The target is 4a-hydroxytetrahydrobiopterin dehydratase from Ottowia.

Target sequence: MSTLPGWRTTTLNAAPAIEKHWRLPGFRQAMALAQAVADLAEQLNHHPDLLVSYGHCTVRWTTHDAGGVTALDLDAARHTDALAERLGATAHTA

Starting nanobody, numbered sequentially along the chain: QVQLVESGGGLVQAEGSLRLSCLVSGDDFDIAILGWYRQAPGKQREFVARILISGSTYYADSVRGRFTISKDNSKKTLYLQMGSLQPEDTAVYYCRLMSYGSYWGQGTQVTVSS

In silico complex, binder last:
């Protein structure tokens, strides 16, 4: 979808996915974003891959049963962007 | 901080209709998952409907095509249009905003008489 800036298509386990990388000031702040996304995932009953390291959080959405990215994944990505903005995260292109 | 105020509940005859409103004050309305839940006497609170940031809607099976959730971002108001009401729909209805955390309204009583 053209409305998801910074989300890139990738392939994981032979299925298309979308993922985005975020920069935060430190590890505690990166964990806060991951926790907010985890809470979102529980509300959607739909769960992403999360990778947290010092100052970075990566979020990857896909729908395994559908073999790729669905409308739910796009909604999840939009919600993820909103959570990241509120937490002061910036998109990380590398 | 976020506050939610429900209105529109009341007593209605079976097969009747009601429209619930939830006015949200504070931030996050336009980016949140918004929803309605209900709690009948002696039962646990249960999901009724939710609406996502894109406007996509989801419903519990028990309200099969009888209820419609909607929102108005400019008015910061969430709605539940309830039609073909049955006595089993009697409950306190709660609106919920989910963003960083979960916020609940105080609830509005809906009573459906036969």
């Amino acid at each position: 979808m053209s409305t998801l800036p910074g989300w890139r298509t990738t392939t994981l386990n032979a299925a298309p996915a979308i993922e985005k990388h975020w920069r935060l000031p430190g590890f505690r702040q990166a964990m806060a974003l991951a926790q907010a996304v985890a809470d979102l995932a529980e509300q959607l009953n739909h769960h992403p891959d999360l990778l947290v390291s010092y100052g970075h959080c990566t979020v990857r959405w896909t729908t395994h049963d559908a073999g790729g990215v669905t409308a739910l994944d796009l909604d999840a990505a939009r919600h993820t962007d909103a959570l990241a903005e509120r937490l002061g995260a910036t998109a990380h292109t590398a | 901080q976020v506050q939610l105020v429900e209105s529109g509940g009341g007593l209605v005859q079976a097969e009747g209709s009601l429209r619930l409103s939830c006015l949200v004050s504070g931030d996050d309305f336009d980016i949140a998952i918004l929803g309605w839940y209900r709690q009948a006497p002696g039962k646990q609170r249960e999901f009724v409907a939710r609406i996502l940031i894109s406007g996509s809607t989801y419903y519990a099976d028990s309200v099969r095509g009888r209820f419609t959730i909607s929102k108005d971002n400019s008015k910061k108001t969430l709605y539940l249009q309830m039609g073909s009401l049955q006595p089993e729909d009697t409950a306190v209805y709660y609106c919920r905003l989910m963003s960083y955390g979960s916020y609940w309204g105080q609830g509005t009583q809906v009573t459906v008489s036969s």

All structures and effects below are computed predictions, unverified by experiment.

The binder's R96, in CDR3, hydrogen-bonds to the target's Q43. Does R to K at position 96 make the binder less effective? Prediction: no, more effective. Lysine keeps the bond, while the binder's Y37 gains one to Q43 and its M98 reaches the target's D39. The slimmer side chain may give these neighbors room. This variant becomes the incumbent, the best design so far.

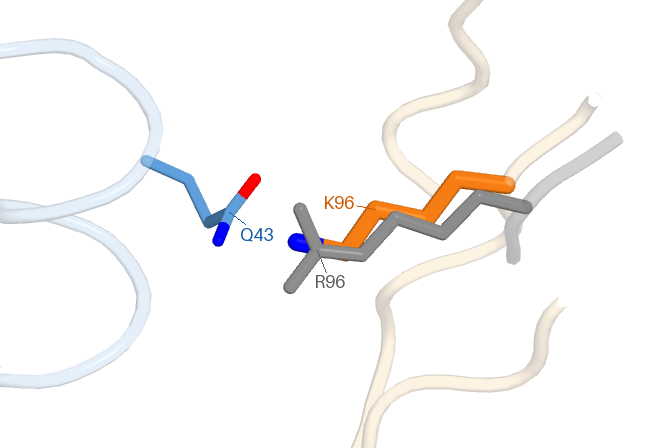
R to K at position 96 beside Q43, with the old side chain gray, the new one orange and target residues blue. Here and below, any dashes link polar atoms that lie close in one sampled model; some don't hold up in repeat predictions, and the text doesn't count them.

In CDR1, D27 only grazes the target's R86. Is D to R at position 27 likely to make the binder stickier? Prediction: yes, likely stickier. The new arginine lies against R86, and that contact may outweigh the repulsion between like charges. The mutation is kept.

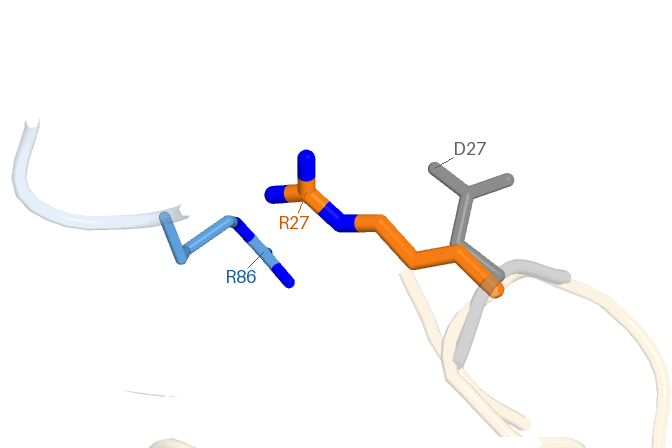
D to R at position 27, beside the target's R86.

CDR1's I33 rests against the target's L40, Q43, L44 and H79, and CDR2's S54 hydrogen-bonds to its D75. Do I to F at position 33 and S to R at position 54 together leave binding intact? Prediction: no, they impair it severely. No reliable bound arrangement emerges. Either larger side chain could crowd the interface, but their effects cannot be separated. The incumbent stays.

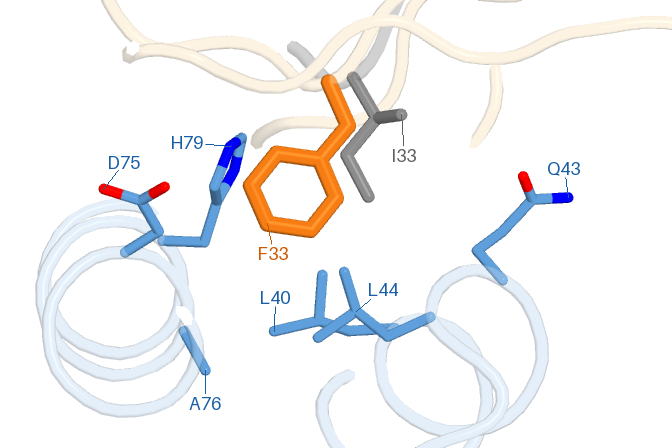
I to F at position 33, with target residues including L40, Q43, L44 and H79.

L52, in CDR2, sits against the target's L44 and D75. Does L to I at position 52 render the binder less effective? Prediction: yes, far less effective, and the complex cannot be modelled with confidence. Isoleucine is the same size but branches nearer the backbone, so shape probably matters here. Leucine stays.

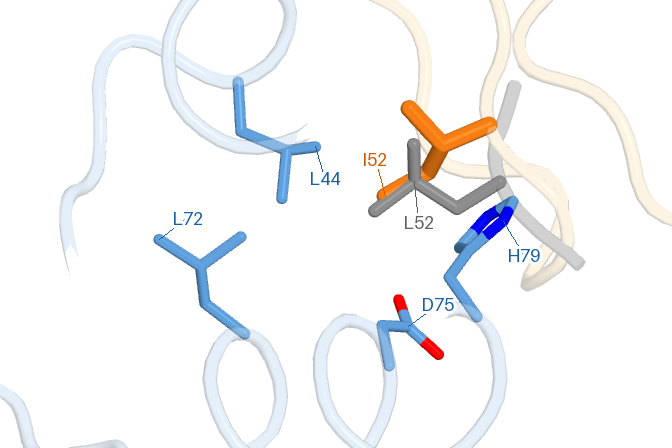
L to I at position 52, near the target's L44, L72, D75 and H79.

CDR1's D28 forms a salt bridge with the target's R86, while CDR2's Y58 just brushes its L72. Are D to S at position 28 and Y to F at position 58 likely to make the binder stickier? Prediction: no, likely less sticky. Serine hardly reaches R86, and F58 remains peripheral. The lost salt bridge is the likelier cause, though neither mutation is tried alone. Both are dropped.

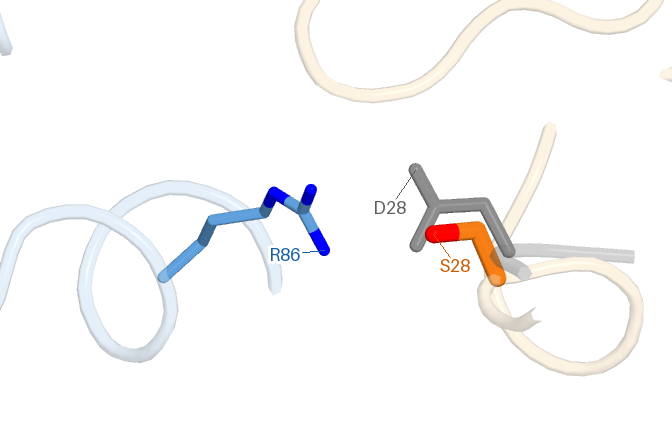
D to S at position 28, beside the target's R86.

Y100, in CDR3, leans on the target's L83, R86 and L87. Does Y to W at position 100 leave binding intact? Prediction: yes, essentially untouched. Tryptophan keeps those contacts and reaches the target's A36, but the extra bulk seems to buy nothing. The incumbent keeps tyrosine.

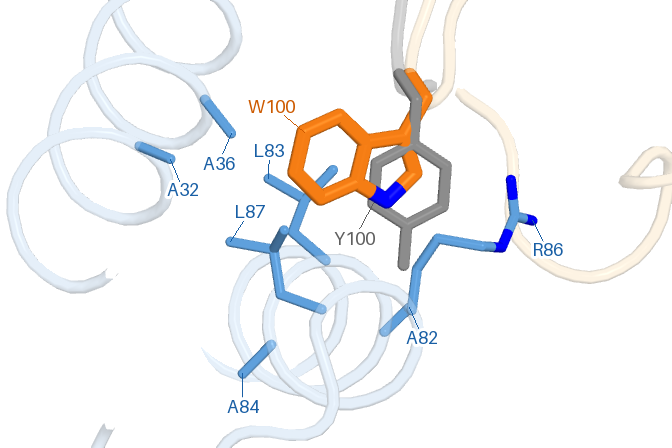
Y to W at position 100, with target residues including A36, L83, R86 and L87.

The binder's M98 lies across the target's D39, L40 and Q43. Does M to F at position 98 make the binder less effective? Prediction: no, more effective. Phenylalanine meets the same residues, although the binder's I33 loses touch with L40. A rigid, flat ring may cover this helix surface better than flexible methionine. F98 joins the incumbent.

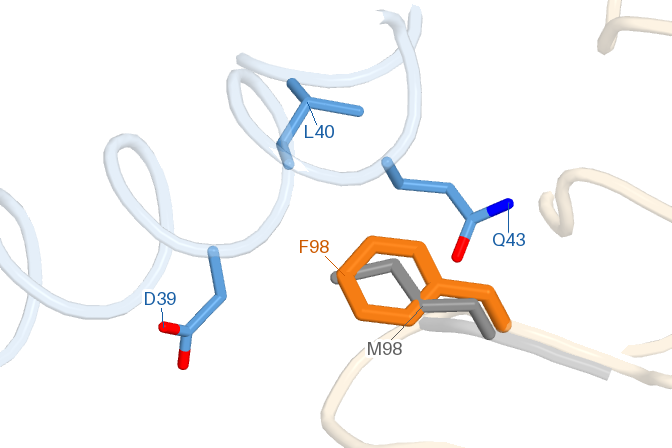
M to F at position 98, beside the target's D39, L40 and Q43.

CDR1's I31 touches the target's A82 and hydrogen-bonds through its backbone to H79. The binder's Y100 now contacts the target's A36, L83, R86 and L87. Are I to K at position 31 and Y to L at position 100 likely to make the binder stickier? Prediction: yes, likely stickier. K31 keeps the old contacts and adds a salt bridge to the target's E85, while L100 gives up only A36. Around the target's Q43, the binder's R50 gains a hydrogen bond as I33 and Y37 lose contact. The salt bridge or leucine's fit against other leucines could explain the gain. Both mutations carry forward.

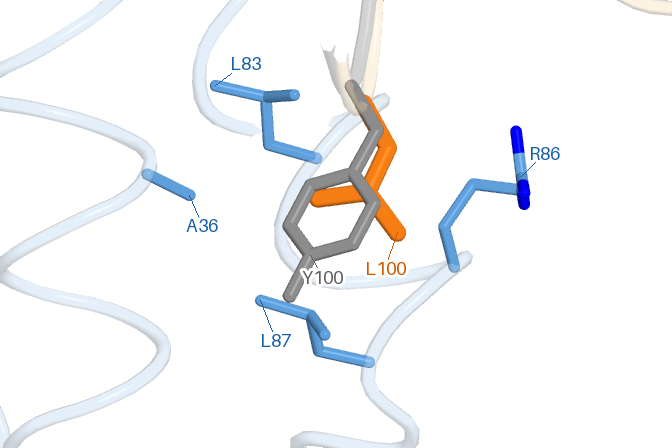
Y to L at position 100, near the target's A36, L83, R86 and L87.

R50, in CDR2, hydrogen-bonds to the backbone of the target's Q43. Does R to Q at position 50 leave binding intact? Prediction: yes, and it improves it. Q50 also bonds to Q43, and the binder's I33 and Y37 regain their contacts there. A shorter, neutral side chain probably lets these partners gather around Q43. This variant is the new incumbent.

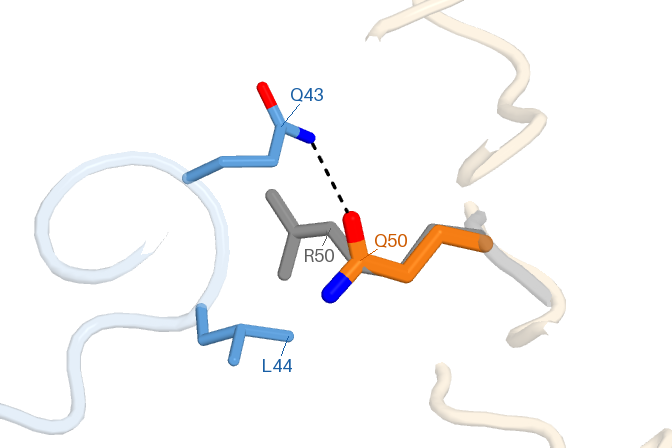
R to Q at position 50, beside the target's Q43 and L44.

The binder's L52 still meets the target's L44 and D75. Does L to A at position 52 render the binder less effective? Prediction: yes, less effective. Alanine touches D75 but falls short of L44. Taken with the isoleucine variant, this suggests that both leucine's reach and its shape count. Leucine is retained.

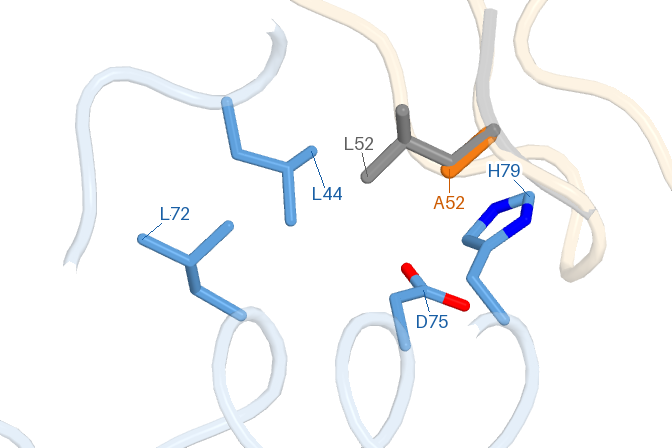
L to A at position 52, near the target's L44, L72, D75 and H79.

The binder's L100 nestles against the target's L83, R86 and L87. Is L to F at position 100 likely to make the binder stickier? Prediction: no, likely less sticky. Phenylalanine adds the target's A36, as tryptophan did, again without benefit. The contacts do not explain the loss, though leucine may fit more comfortably than a ring. L100 stays.

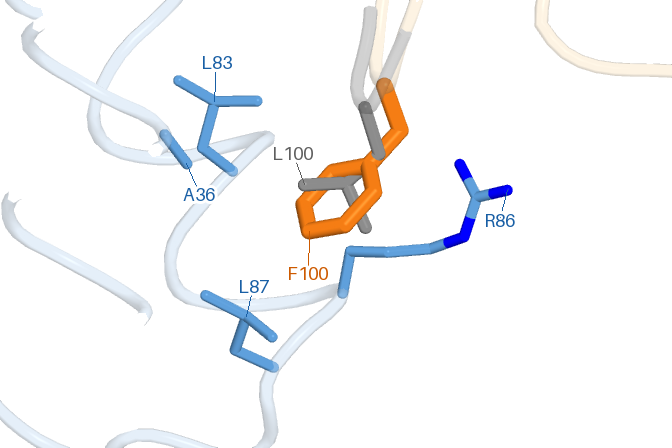
L to F at position 100, near the target's A36, L83, R86 and L87.

The binder's R27 lies alongside the target's R86, positive beside positive. Does R to E at position 27 leave binding intact? Prediction: yes, essentially untouched. Glutamate forms a salt bridge with R86, yet does no better. Since either charge serves, reaching R86, which the original aspartate hardly does, may be what matters. Arginine remains.

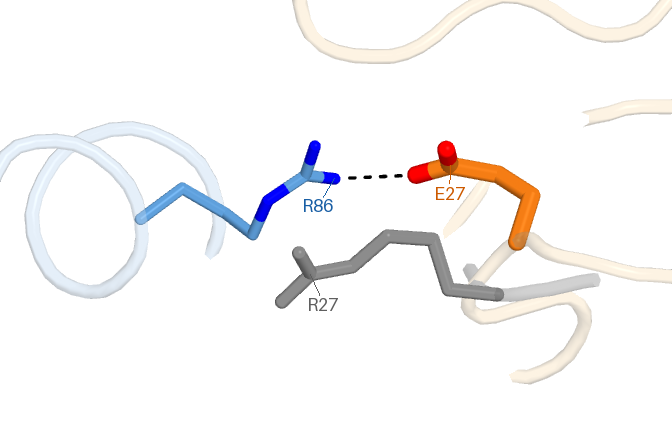
R to E at position 27, beside the target's R86.

The binder's A32, in CDR1, makes only glancing contact with the target's H79. Does A to Q at position 32 make the binder less effective? Prediction: yes, far less effective. No trustworthy complex is obtained. Glutamine may lack room here, or may disturb the loop that holds K31 and I33. Alanine is kept.

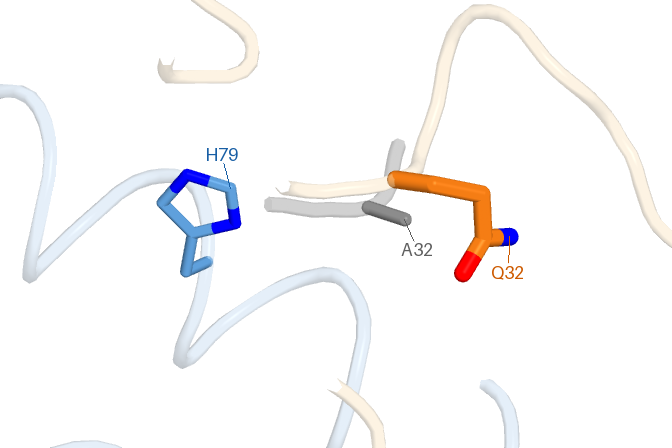
A to Q at position 32 near the target's H79, with the variant laid onto the earlier design's pose.

CDR2's I53 presses against the target's R78 and H79 and bonds to H79 through its backbone. Is I to V at position 53 likely to make the binder stickier? Prediction: no, likely less sticky. Valine keeps those contacts, but the binder's S54 loses its backbone hydrogen bond to the target's D75. The smaller side chain may also fill the space less well. The incumbent stands.

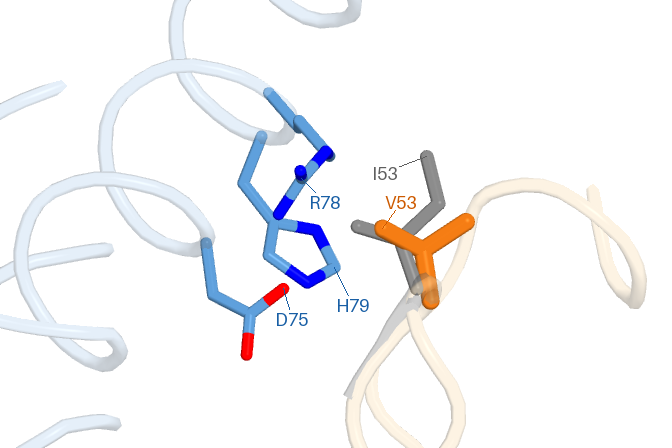
I to V at position 53, near the target's D75, R78 and H79.

With the same isoleucine against the target's R78 and H79, does I to L at position 53 leave binding intact? Prediction: yes, essentially untouched. Leucine keeps the contacts and also costs S54 its backbone bond. That loss alone therefore cannot explain the valine result, and side-chain volume is the likelier reason. Isoleucine stays.

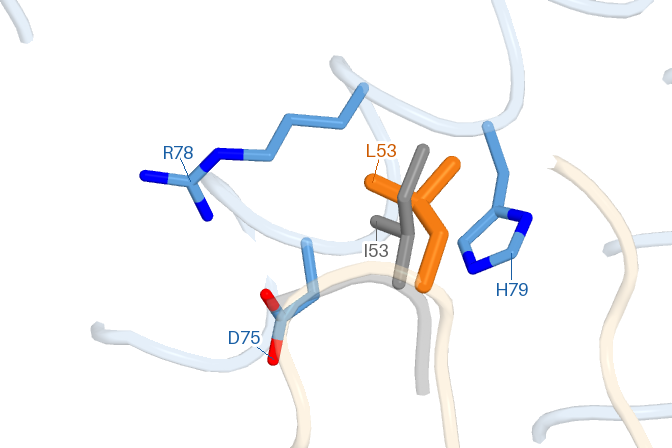
I to L at position 53, near the target's D75, R78 and H79.

The binder's F98 covers the target's D39, L40 and Q43. Does F to Y at position 98 render the binder less effective? Prediction: yes, less effective. Tyrosine keeps the contacts and adds a hydrogen bond to the backbone of L40. That bond may not repay the cost of taking the hydroxyl out of water. The mutation is dropped.

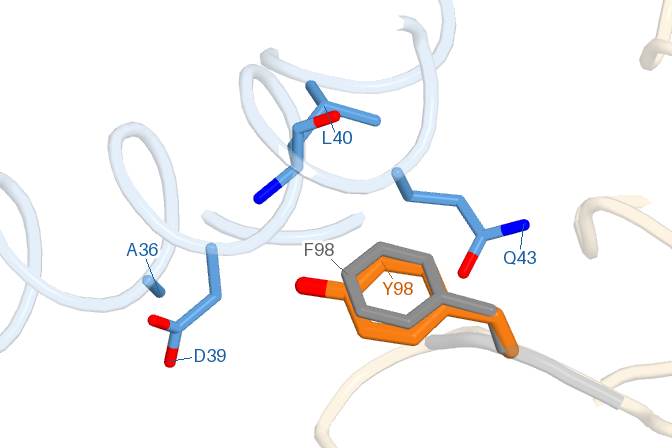
F to Y at position 98, near the target's A36, D39, L40 and Q43.

The binder's R27 still rests on the target's R86, and its F98 on D39, L40 and Q43. Are R to Q at position 27 and F to I at position 98 likely to make the binder stickier? Prediction: no, likely less sticky. Q27 scarcely meets R86, and I98 keeps only Q43. Either loss could be responsible, and neither mutation is kept.

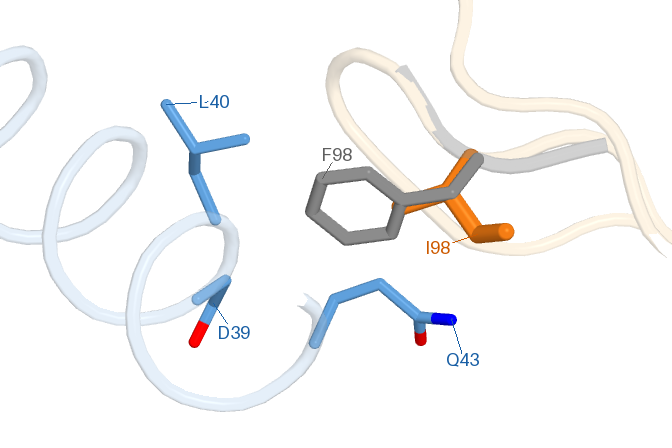
F to I at position 98, near the target's D39, L40 and Q43.

The best design carries R27, K31, Q50, K96, F98 and L100. It is predicted to bind far better than the starting nanobody, with a confidently modelled interface.

Final sequence: QVQLVESGGGLVQAEGSLRLSCLVSGRDFDKAILGWYRQAPGKQREFVAQILISGSTYYADSVRGRFTISKDNSKKTLYLQMGSLQPEDTAVYYCKLFSLGSYWGQGTQVTVSS

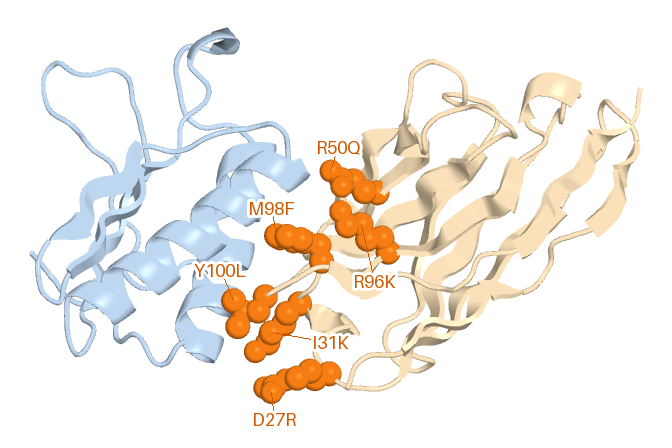
The final complex, with the target pale blue, the binder pale orange and side chains that differ from the start as orange spheres.

Against this helical surface, the predictions favor well-fitted nonpolar side chains: I33 and L52 at the target's L44, isoleucine or leucine at position 53 against its R78 and H79, F98 over its L40, and L100 at its L83 and L87. They favor hydrogen bonds to the target's Q43 from the binder's Y37, Q50 and K96, the last two in preference to arginine. The binder's S54 and S56 bond to the target's D75. Along CDR1, position 27 does well with arginine or glutamate reaching the target's R86, while D28 and K31 form salt bridges to its R86 and E85, though neither is tested alone.

The predictions disfavor glutamine at binder position 32, isoleucine or alanine at 52, valine at 53, tyrosine at 98, phenylalanine at 100, and enlarging 33 and 54 together. An added contact or hydrogen bond does not by itself promise a better design, and fit appears to count for more.